# Designing a minibinder for magnesium-dependent phosphatase-1

The target is magnesium-dependent phosphatase-1 from the TACK group.

Target sequence: MVKIVIFDLDLTLWNHPDASALTPPFEKLDESTLVDSKGEELKLHKCARMILGFLKKKGYKLAIASWNEYDIVIQVLRILDLVKYFDFIVIKPHFRKEEMVEEILEFFKNNNIESVYFIDDNPELINRVKKKFPWVKTIVFGFEVSTLCDLTPHFI

Starting binder sequence: MTKEEAERELTALYRERLRRRRARGPSSAARIELLRLAKRYEIALVESSSDPEAVLADFRRFLAQ

Computed backbone of the complex, before any changes:
């Protein structure tokens, strides 16, 4: 039995609206902040590391479903040392989050899936996932929770 | 114009506008609104029966405001 939590990136784990618009190379300014070659900053949201670590410790499988350019965003994940938290990563340059969720479900198909959460700041993309997978639990970040710190009660 | 050509041009336009708004910070309301709008137009290009040139022209008119 596996429990899965799927995270969006932009405006969910970090404060930037489109990390693919950043220009490599990147410089890490602190544990939660990087800057691109043009001086644009990206910062992890409060509790981002805490919630990922909490879920891993509780035995959840973590995945990413992100509308982004893989080659740019994978560098961001590496610099901020976030790759280690995720069991499967889908970063693709299209809006169809339901297809990304389907890929994640396919990756875990040989497990007995107990539950799936999909967390995204964009209500329109949330609705696409709910329409295709009504049994997937969703959280609209920014509307249903105001900080990542508030996610822990959903996963006890 | 093909949907693929229109999508590439739409992406270039919104990213150019996003760069102009960098001084407002990464999560400013203006930048988030621009991103959300661009994403709605990109979905419309792929899924609506609308002419791609018309969708792109409408996006350009919005950006000019």
């Amino acid at each position: 039995m596996v429990k899965i939590v799927i995270f969006d990136l932009d405006l969910t784990l970090w404060n930037h609206p489109d990390a693919s618009a950043l220009t490599p190379p990147f410089e890490k300014l602190d544990e939660s902040t990087l800057v691109d070659s043009k001086g644009e900053e990206l910062k992890l949201h409060k509790c981002a590391r805490m919630i990922l670590g909490f879920l891993k410790k509780k035995g959840y499988k973590l995945a990413i479903a992100s509308w982004n350019e893989y080659d740019i965003v994978i560098q961001v994940l590496r610099i901020l040392d976030l790759v280690k938290y995720f069991d499967f990563i889908v970063i693709k340059p299209h809006f169809r989050k339901e297809e990304m969720v389907e890929e994640i479900l396919e990756f875990f198909k040989n497990n007995n899936i107990e539950s799936v959460y999909f967390i995204d700041d964009n209500p329109e993309l949330i609705n696409r996932v709910k329409k295709k997978f009504p049994w997937v639990k969703t959280i609209v970040f920014g509307f249903e929770v105001s900080t990542l710190c508030d996610l822990t009660p959903h996963f006890i | 114009m093909t949907k693929e050509e229109a999508e590439r041009e739409l992406t270039a336009l919104y990213r150019e506008r996003l760069r102009r708004r960098r001084a407002r910070g990464p999560s400013s309301a203006a930048r988030i609104e621009l991103l959300r709008l661009a994403k709605r137009y990109e979905i419309a290009l792929v899924e609506s029966s609308s002419d791609p040139e018309a969708v792109l022209a409408d996006f350009r008119r919005f950006l000019a405001q």

All structures and outcomes here are computed predictions rather than measurements, so real binding may differ.

## 1. Glutamate 47 to arginine

The starting binder is the first working design. Its Glu47, on helix 2, rests against the target's Phe95 and forms a salt bridge with target Arg128. Is arginine here an improvement for binding the target?

No, it is a predicted step backward. The binder can no longer be placed reliably on the target. A likely reason is that the mutation turns attraction to Arg128 into repulsion between positive charges.

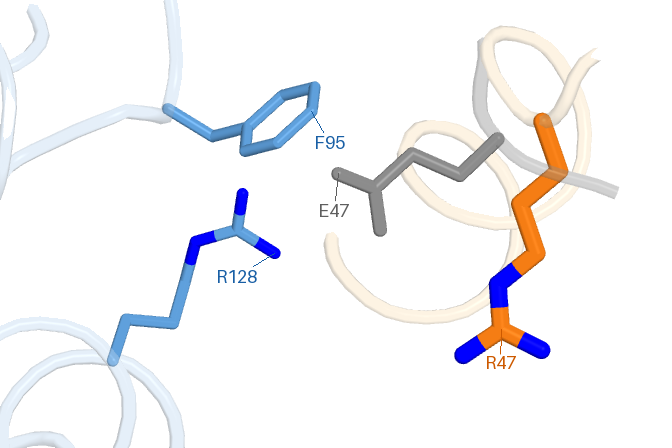
Glutamate 47 to arginine, overlaid on the earlier pose, with the old side chain in gray, the new one in orange, and target Phe95 and Arg128 in blue. Throughout, dashed lines are the polar contacts of just the one model drawn; only those that persist from model to model count as bonds in the text.

## 2. Arginine 15 to glutamate

On helix 1, binder Arg15 pairs with the target's Asp18 and lies against its Ser20 and Ala21. Would a design with glutamate here outcompete the working design?

No, it is expected to lose, and its position on the target becomes uncertain. Glutamate probably repels Asp18, and its shorter side chain may cover less of the neighboring surface.

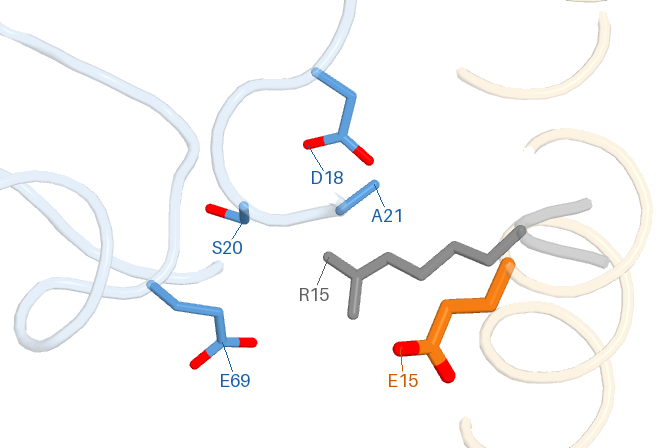
Arginine 15 to glutamate, overlaid on the earlier pose, with target Asp18, Ser20, Ala21 and Glu69.

## 3. Arginine 36 to valine

Binder Arg36 reaches from helix 2 to form a salt bridge with Asp121 in a target loop. Would valine here make binding weaker or stronger?

Weaker, according to the prediction, which yields no dependable bound arrangement. Short, uncharged valine cannot replace the salt bridge. It also branches close to the backbone, which suits a helix less well and may add to the cost.

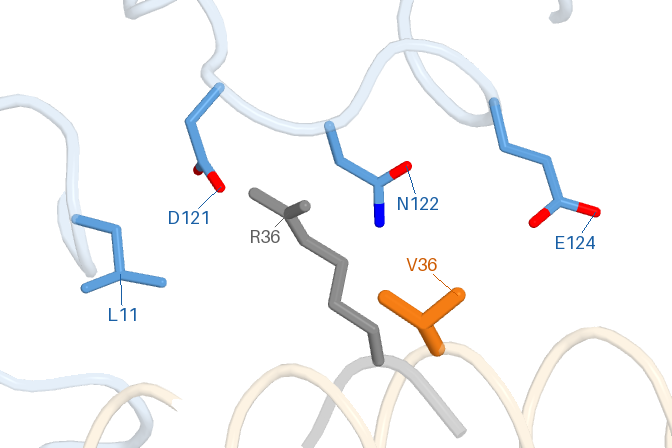
Arginine 36 to valine, overlaid on the earlier pose, with target Leu11, Asp121, Asn122 and Glu124.

## 4. Valine 46 to tyrosine

Binder Val46, on helix 2, touches the target's Phe95. Does tyrosine here improve on the working design?

Yes, the predicted improvement is large, and Tyr46 joins the working design. Its partner is still Phe95, so the gain probably comes from a better version of the same contact: a broad aromatic ring can cover more of a phenylalanine than valine can.

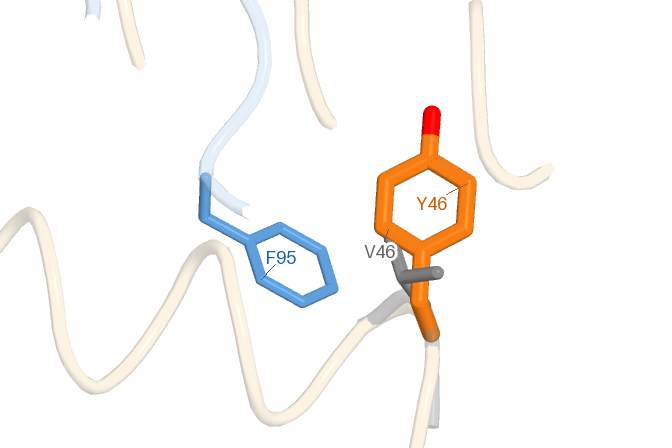
Valine 46 to tyrosine, beside target Phe95.

## 5. Proline 26 to alanine

Pro26 sits in the loop between the binder's helices, nestled against the target's Asn15 and His16. Would a design with alanine here outcompete the working design?

No, it is predicted to lose by a wide margin, with no trustworthy placement on the target. Proline's ring both restricts the backbone and offers a compact contact surface. Alanine may leave the loop looser and less well fitted.

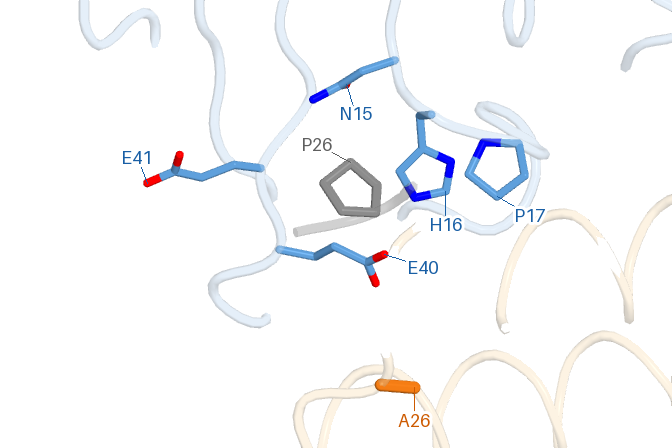
Proline 26 to alanine, overlaid on the earlier pose, with target Asn15, His16, Pro17, Glu40 and Glu41.

## 6. Proline 26 to histidine

Histidine puts a polar aromatic ring where binder Pro26 meets target Asn15 and His16. Would this design bind more weakly than the working design, or more strongly?

Far more weakly, the prediction suggests. His26 finds no lasting partner. Elsewhere, binder Arg22 gains a salt bridge to target Glu40, while binder Ile32 and Arg40 come against target Pro17 and Glu124, respectively. However, binder Arg15 loses a salt bridge to target Glu69, and binder Arg19 and Arg36 lose hydrogen bonds to the target backbone at Ala21 and Asp121. Changing the loop seems to shift how both helices sit.

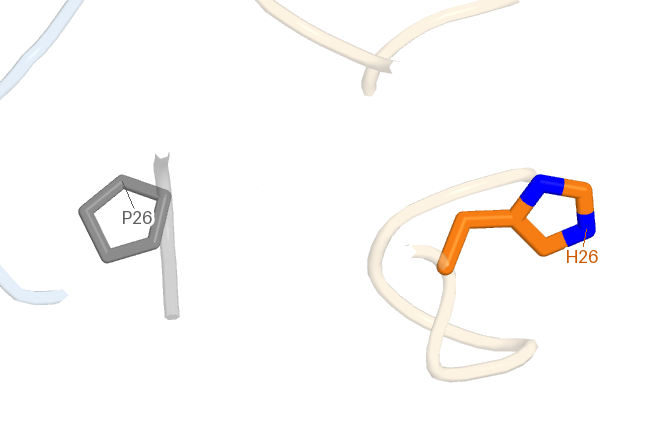
Proline 26 to histidine, with the earlier binder overlaid on the new pose.

## 7. Tyrosine 46 to asparagine

Binder Tyr46 lies against the target's Phe95. Is the smaller, polar asparagine an improvement at this helix 2 position?

No, it is a large step backward in predicted binding, and the structure of the complex becomes doubtful. Together with tyrosine's advantage over valine, this suggests that Phe95 favors a broad nonpolar surface, which a small amide cannot supply.

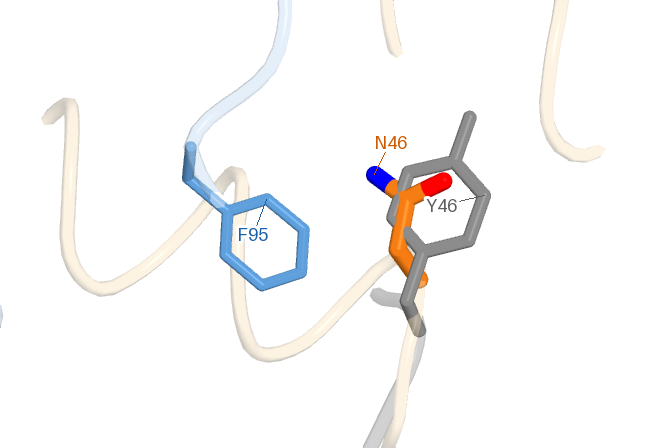
Tyrosine 46 to asparagine, beside target Phe95.

## 8. Proline 26 to tyrosine

This mutation places a large aromatic side chain in the binder's loop, where Pro26 touches target Asn15 and His16. Would it let the design outcompete the working design?

No, the design is expected to lose. Tyr26 makes no consistent contact with the target. As with histidine, binder Arg22 gains a salt bridge to target Glu40, while binder Arg15 and Arg19 lose their links to target Glu69 and the Ala21 backbone. Added bulk apparently cannot stand in for proline's shape.

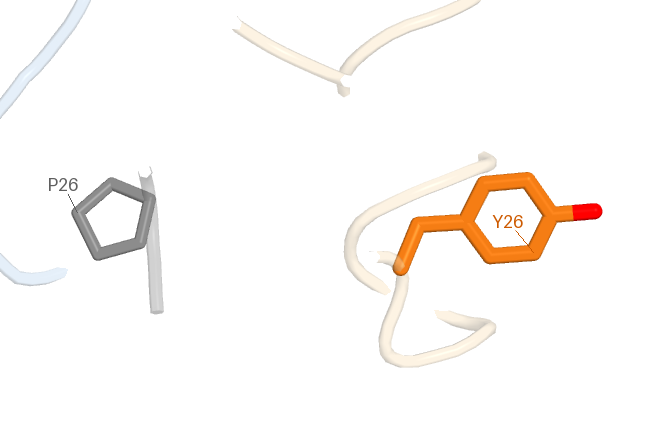
Proline 26 to tyrosine, with the earlier binder overlaid on the new pose.

## 9. Tyrosine 14 to isoleucine

Binder Tyr14, on helix 1, leans on the target's Asp18 and also hydrogen-bonds to it in the starting structure. Would isoleucine make binding weaker or stronger?

Much weaker, as modelled, and no reliable docking emerges. Tyrosine's ring carries a hydroxyl that suits a carboxylate. Isoleucine is shorter and wholly nonpolar, so it is probably a poor neighbor for Asp18.

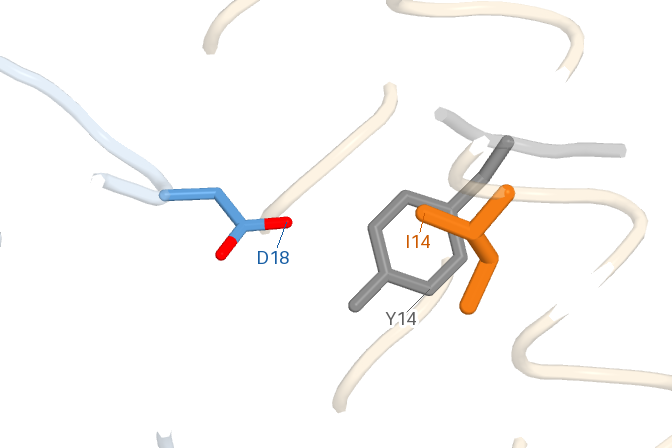
Tyrosine 14 to isoleucine, beside target Asp18.

## 10. Glutamate 47 to glutamine

Binder Glu47 touches target Phe95 and pairs with target Arg128. Is glutamine, similar in shape but uncharged, an improvement?

No, it is a major predicted setback that leaves the binding mode unresolved. Since both removing and reversing the charge do harm, the negative charge facing Arg128 is probably what matters here.

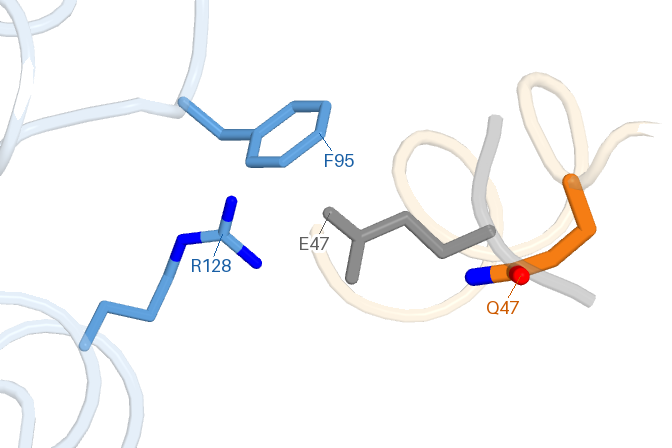
Glutamate 47 to glutamine, with target Phe95 and Arg128.

## 11. Lysine 39 to threonine

Binder Lys39, midway along helix 2, lies against the target's Trp67. Would a design with threonine here outcompete the working design?

Yes, it is predicted to win, and Thr39 joins Tyr46 in the working design. Threonine keeps the Trp67 contact and adds a hydrogen bond to target Asn122. Nearby, binder Glu42 now meets target Phe95 and binder Tyr46 reaches target Arg96, while binder Glu47 slips off Phe95. A compact, neutral side chain may let the helix settle more comfortably against the tryptophan.

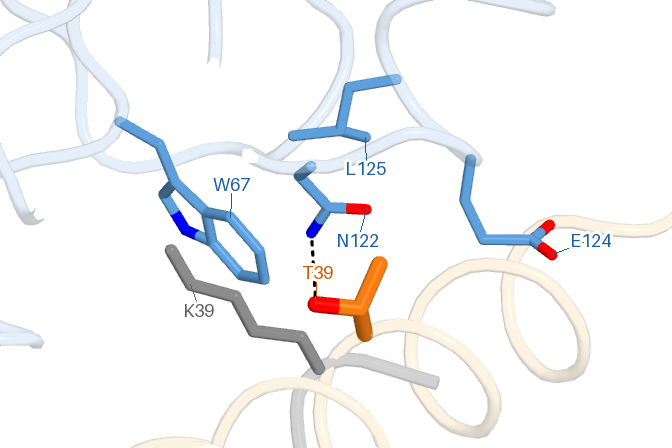
Lysine 39 to threonine, with target Trp67, Asn122, Glu124 and Leu125.

## 12. Proline 26 to lysine

Long, positively charged lysine replaces the binder proline that rests on target Asn15 and His16. Would binding be weaker or stronger?

It is expected to be far weaker. Lys26 does not settle against the target, and binder Arg15 loses touch with target Ala21. This flexible residue probably supplies neither the backbone restraint nor the close fit of proline.

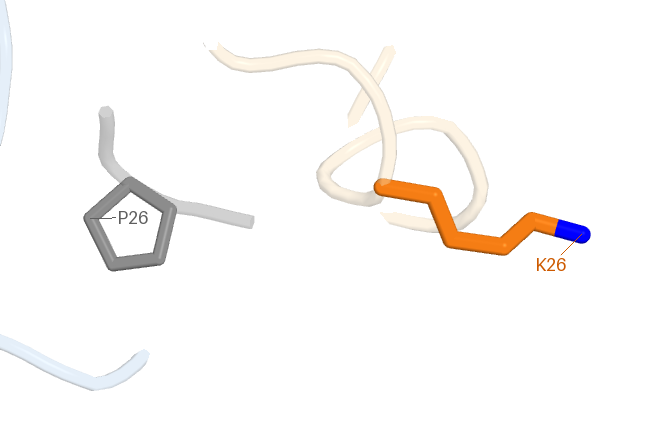
Proline 26 to lysine, with the earlier binder overlaid on the new pose.

## 13. Arginine 31 to serine

Early in helix 2, binder Arg31 forms a salt bridge with the target's Glu40. Is serine here an improvement over the working design?

No, predicted binding is on par, and the working design keeps Arg31. Ser31 only grazes target Pro17, and binder Ile32 loses its contact with target Leu11. The salt bridge appears dispensable, although the contacts do not explain why these losses cost so little.

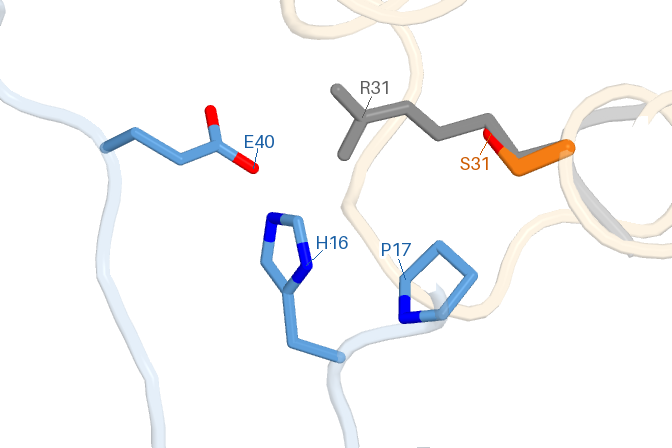
Arginine 31 to serine, with target His16, Pro17 and Glu40.

## 14. Isoleucine 32 to methionine

Binder Ile32, on helix 2, makes a nonpolar contact with the target's Leu11. Would a design with methionine here outcompete the working design?

No, it is predicted to fall far behind, with no clear seat on the target. The longer, unbranched side chain may fit this space poorly. Losing the Leu11 contact is unlikely to be the whole reason, since the Ser31 design loses it at no evident cost.

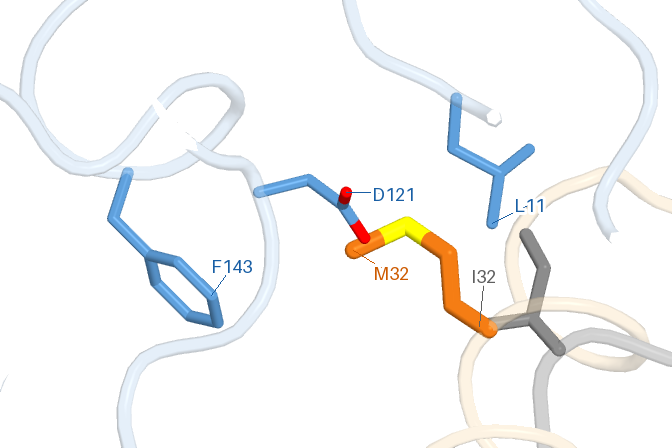
Isoleucine 32 to methionine, with target Leu11, Asp121 and Phe143.

## 15. Isoleucine 43 to glycine

Binder Ile43 presses against the target's Phe95, about one helical turn from binder Tyr46. Would glycine here weaken binding or strengthen it?

It greatly weakens predicted binding, and the binder's placement becomes unreliable. Glycine removes the nonpolar side chain and also tends to destabilize helices. Either effect could be responsible, and this design does not separate them.

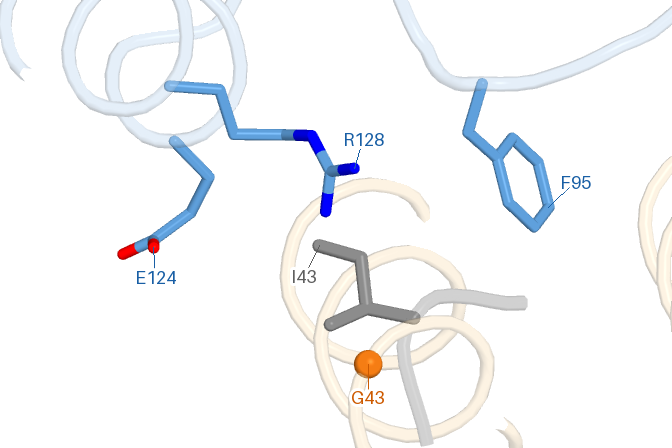
Isoleucine 43 to glycine, with target Phe95, Glu124 and Arg128.

## 16. Glutamate 7 to tyrosine

Binder Glu7, early in helix 1, only brushes the target's Pro93, His94 and Arg96. Is tyrosine here an improvement?

No, the computed result is a large step backward, without a credible bound structure. Such light contacts do not explain so large a loss. The ring might crowd the target loop, or the negative charge might help near Arg96, but both ideas are tentative.

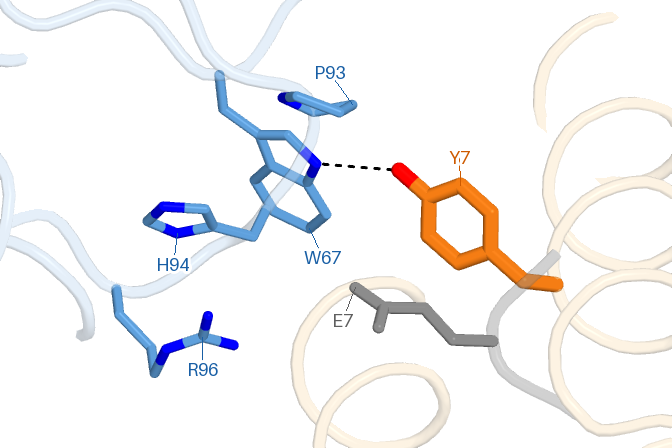
Glutamate 7 to tyrosine, with target Trp67, Pro93, His94 and Arg96.

## 17. Glutamate 42 to aspartate

Binder Glu42, on helix 2, touches the target's Trp67 and Phe95. Would a design with the shorter aspartate outcompete the working design?

Plausibly not; they are evenly matched in the prediction, so the mutation is not carried forward. Asp42 stays against Phe95 but no longer reaches Trp67. This suggests that glutamate gains little from touching the tryptophan.

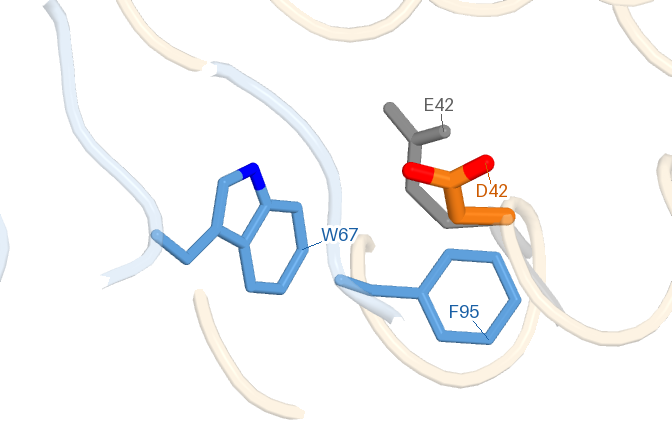
Glutamate 42 to aspartate, with target Trp67 and Phe95.

## 18. Proline 26 to threonine

Threonine is close in size to binder Pro26, the loop residue beside target Asn15 and His16. Would this swap make binding weaker or stronger?

Much weaker, by prediction. Thr26 holds no stable contact with the target, although the other contacts show no clear change. With alanine, histidine, tyrosine and lysine also falling short, proline's closed ring seems to matter more than size alone.

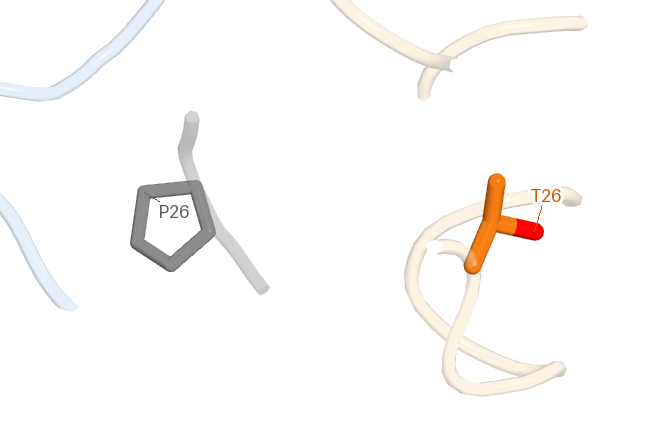
Proline 26 to threonine, with the earlier binder overlaid on the new pose.

## 19. Glutamate 42 to isoleucine

This mutation puts a branched, nonpolar side chain where binder Glu42 meets target Trp67 and Phe95. Is it an improvement over the working design?

Yes, it is a predicted improvement, and Ile42 is kept. It touches both aromatic residues, while binder Glu47 regains its contact with Phe95 and binder Tyr46 leaves target Arg96. With the partners of position 42 unchanged, the likely gain is chemical: a hydrocarbon suits these rings better than glutamate or aspartate, whose charges are costly to shield from water.

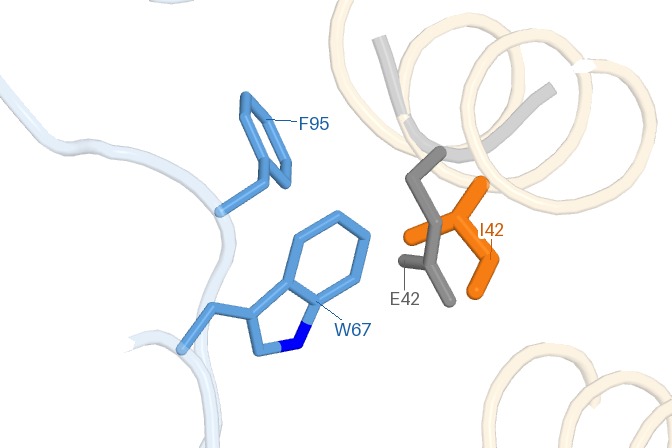
Glutamate 42 to isoleucine, with target Trp67 and Phe95.

## What this target wants from a binder

The best design combines valine 46 to tyrosine, lysine 39 to threonine and glutamate 42 to isoleucine. It is predicted to bind far better than the starting binder, and its interface is modelled with confidence.

Final binder sequence: MTKEEAERELTALYRERLRRRRARGPSSAARIELLRLATRYIIALYESSSDPEAVLADFRRFLAQ

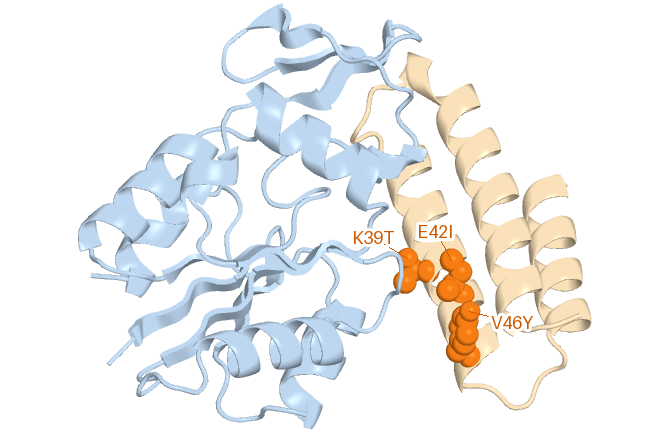
The whole final complex, with the target in pale blue, the binder in pale orange and the side chains that differ from the start as orange spheres.

The predictions favor uncharged side chains over the target's Trp67 and Phe95. On binder helix 2, that means a compact threonine at 39, nonpolar isoleucines at 42 and 43, and an aromatic tyrosine at 46. The hydrogen bond from Thr39 to target Asn122 is absent from the final structure, so threonine's fit may matter more than that bond.

Around this patch, they favor complementary polar groups: binder Arg15 with target Asp18 and Glu69, binder Arg36 with target Asp121, binder Glu47 with target Arg128, and binder Tyr14 hydrogen-bonded to target Asp18. The salt bridge from binder Arg31 to target Glu40 appears optional. Shape seems decisive at binder Pro26, against target Asn15 and His16, and at binder Ile32, beside target Leu11.

The binder changes that the predictions disfavor are replacing the loop proline, removing or reversing the matched charges at 15, 36 and 47, and trading the side chains at 14, 43 and 46 for smaller ones. They also argue against methionine at 32, conservative as it looks, and tyrosine at 7, although that position lies at the very edge of the interface.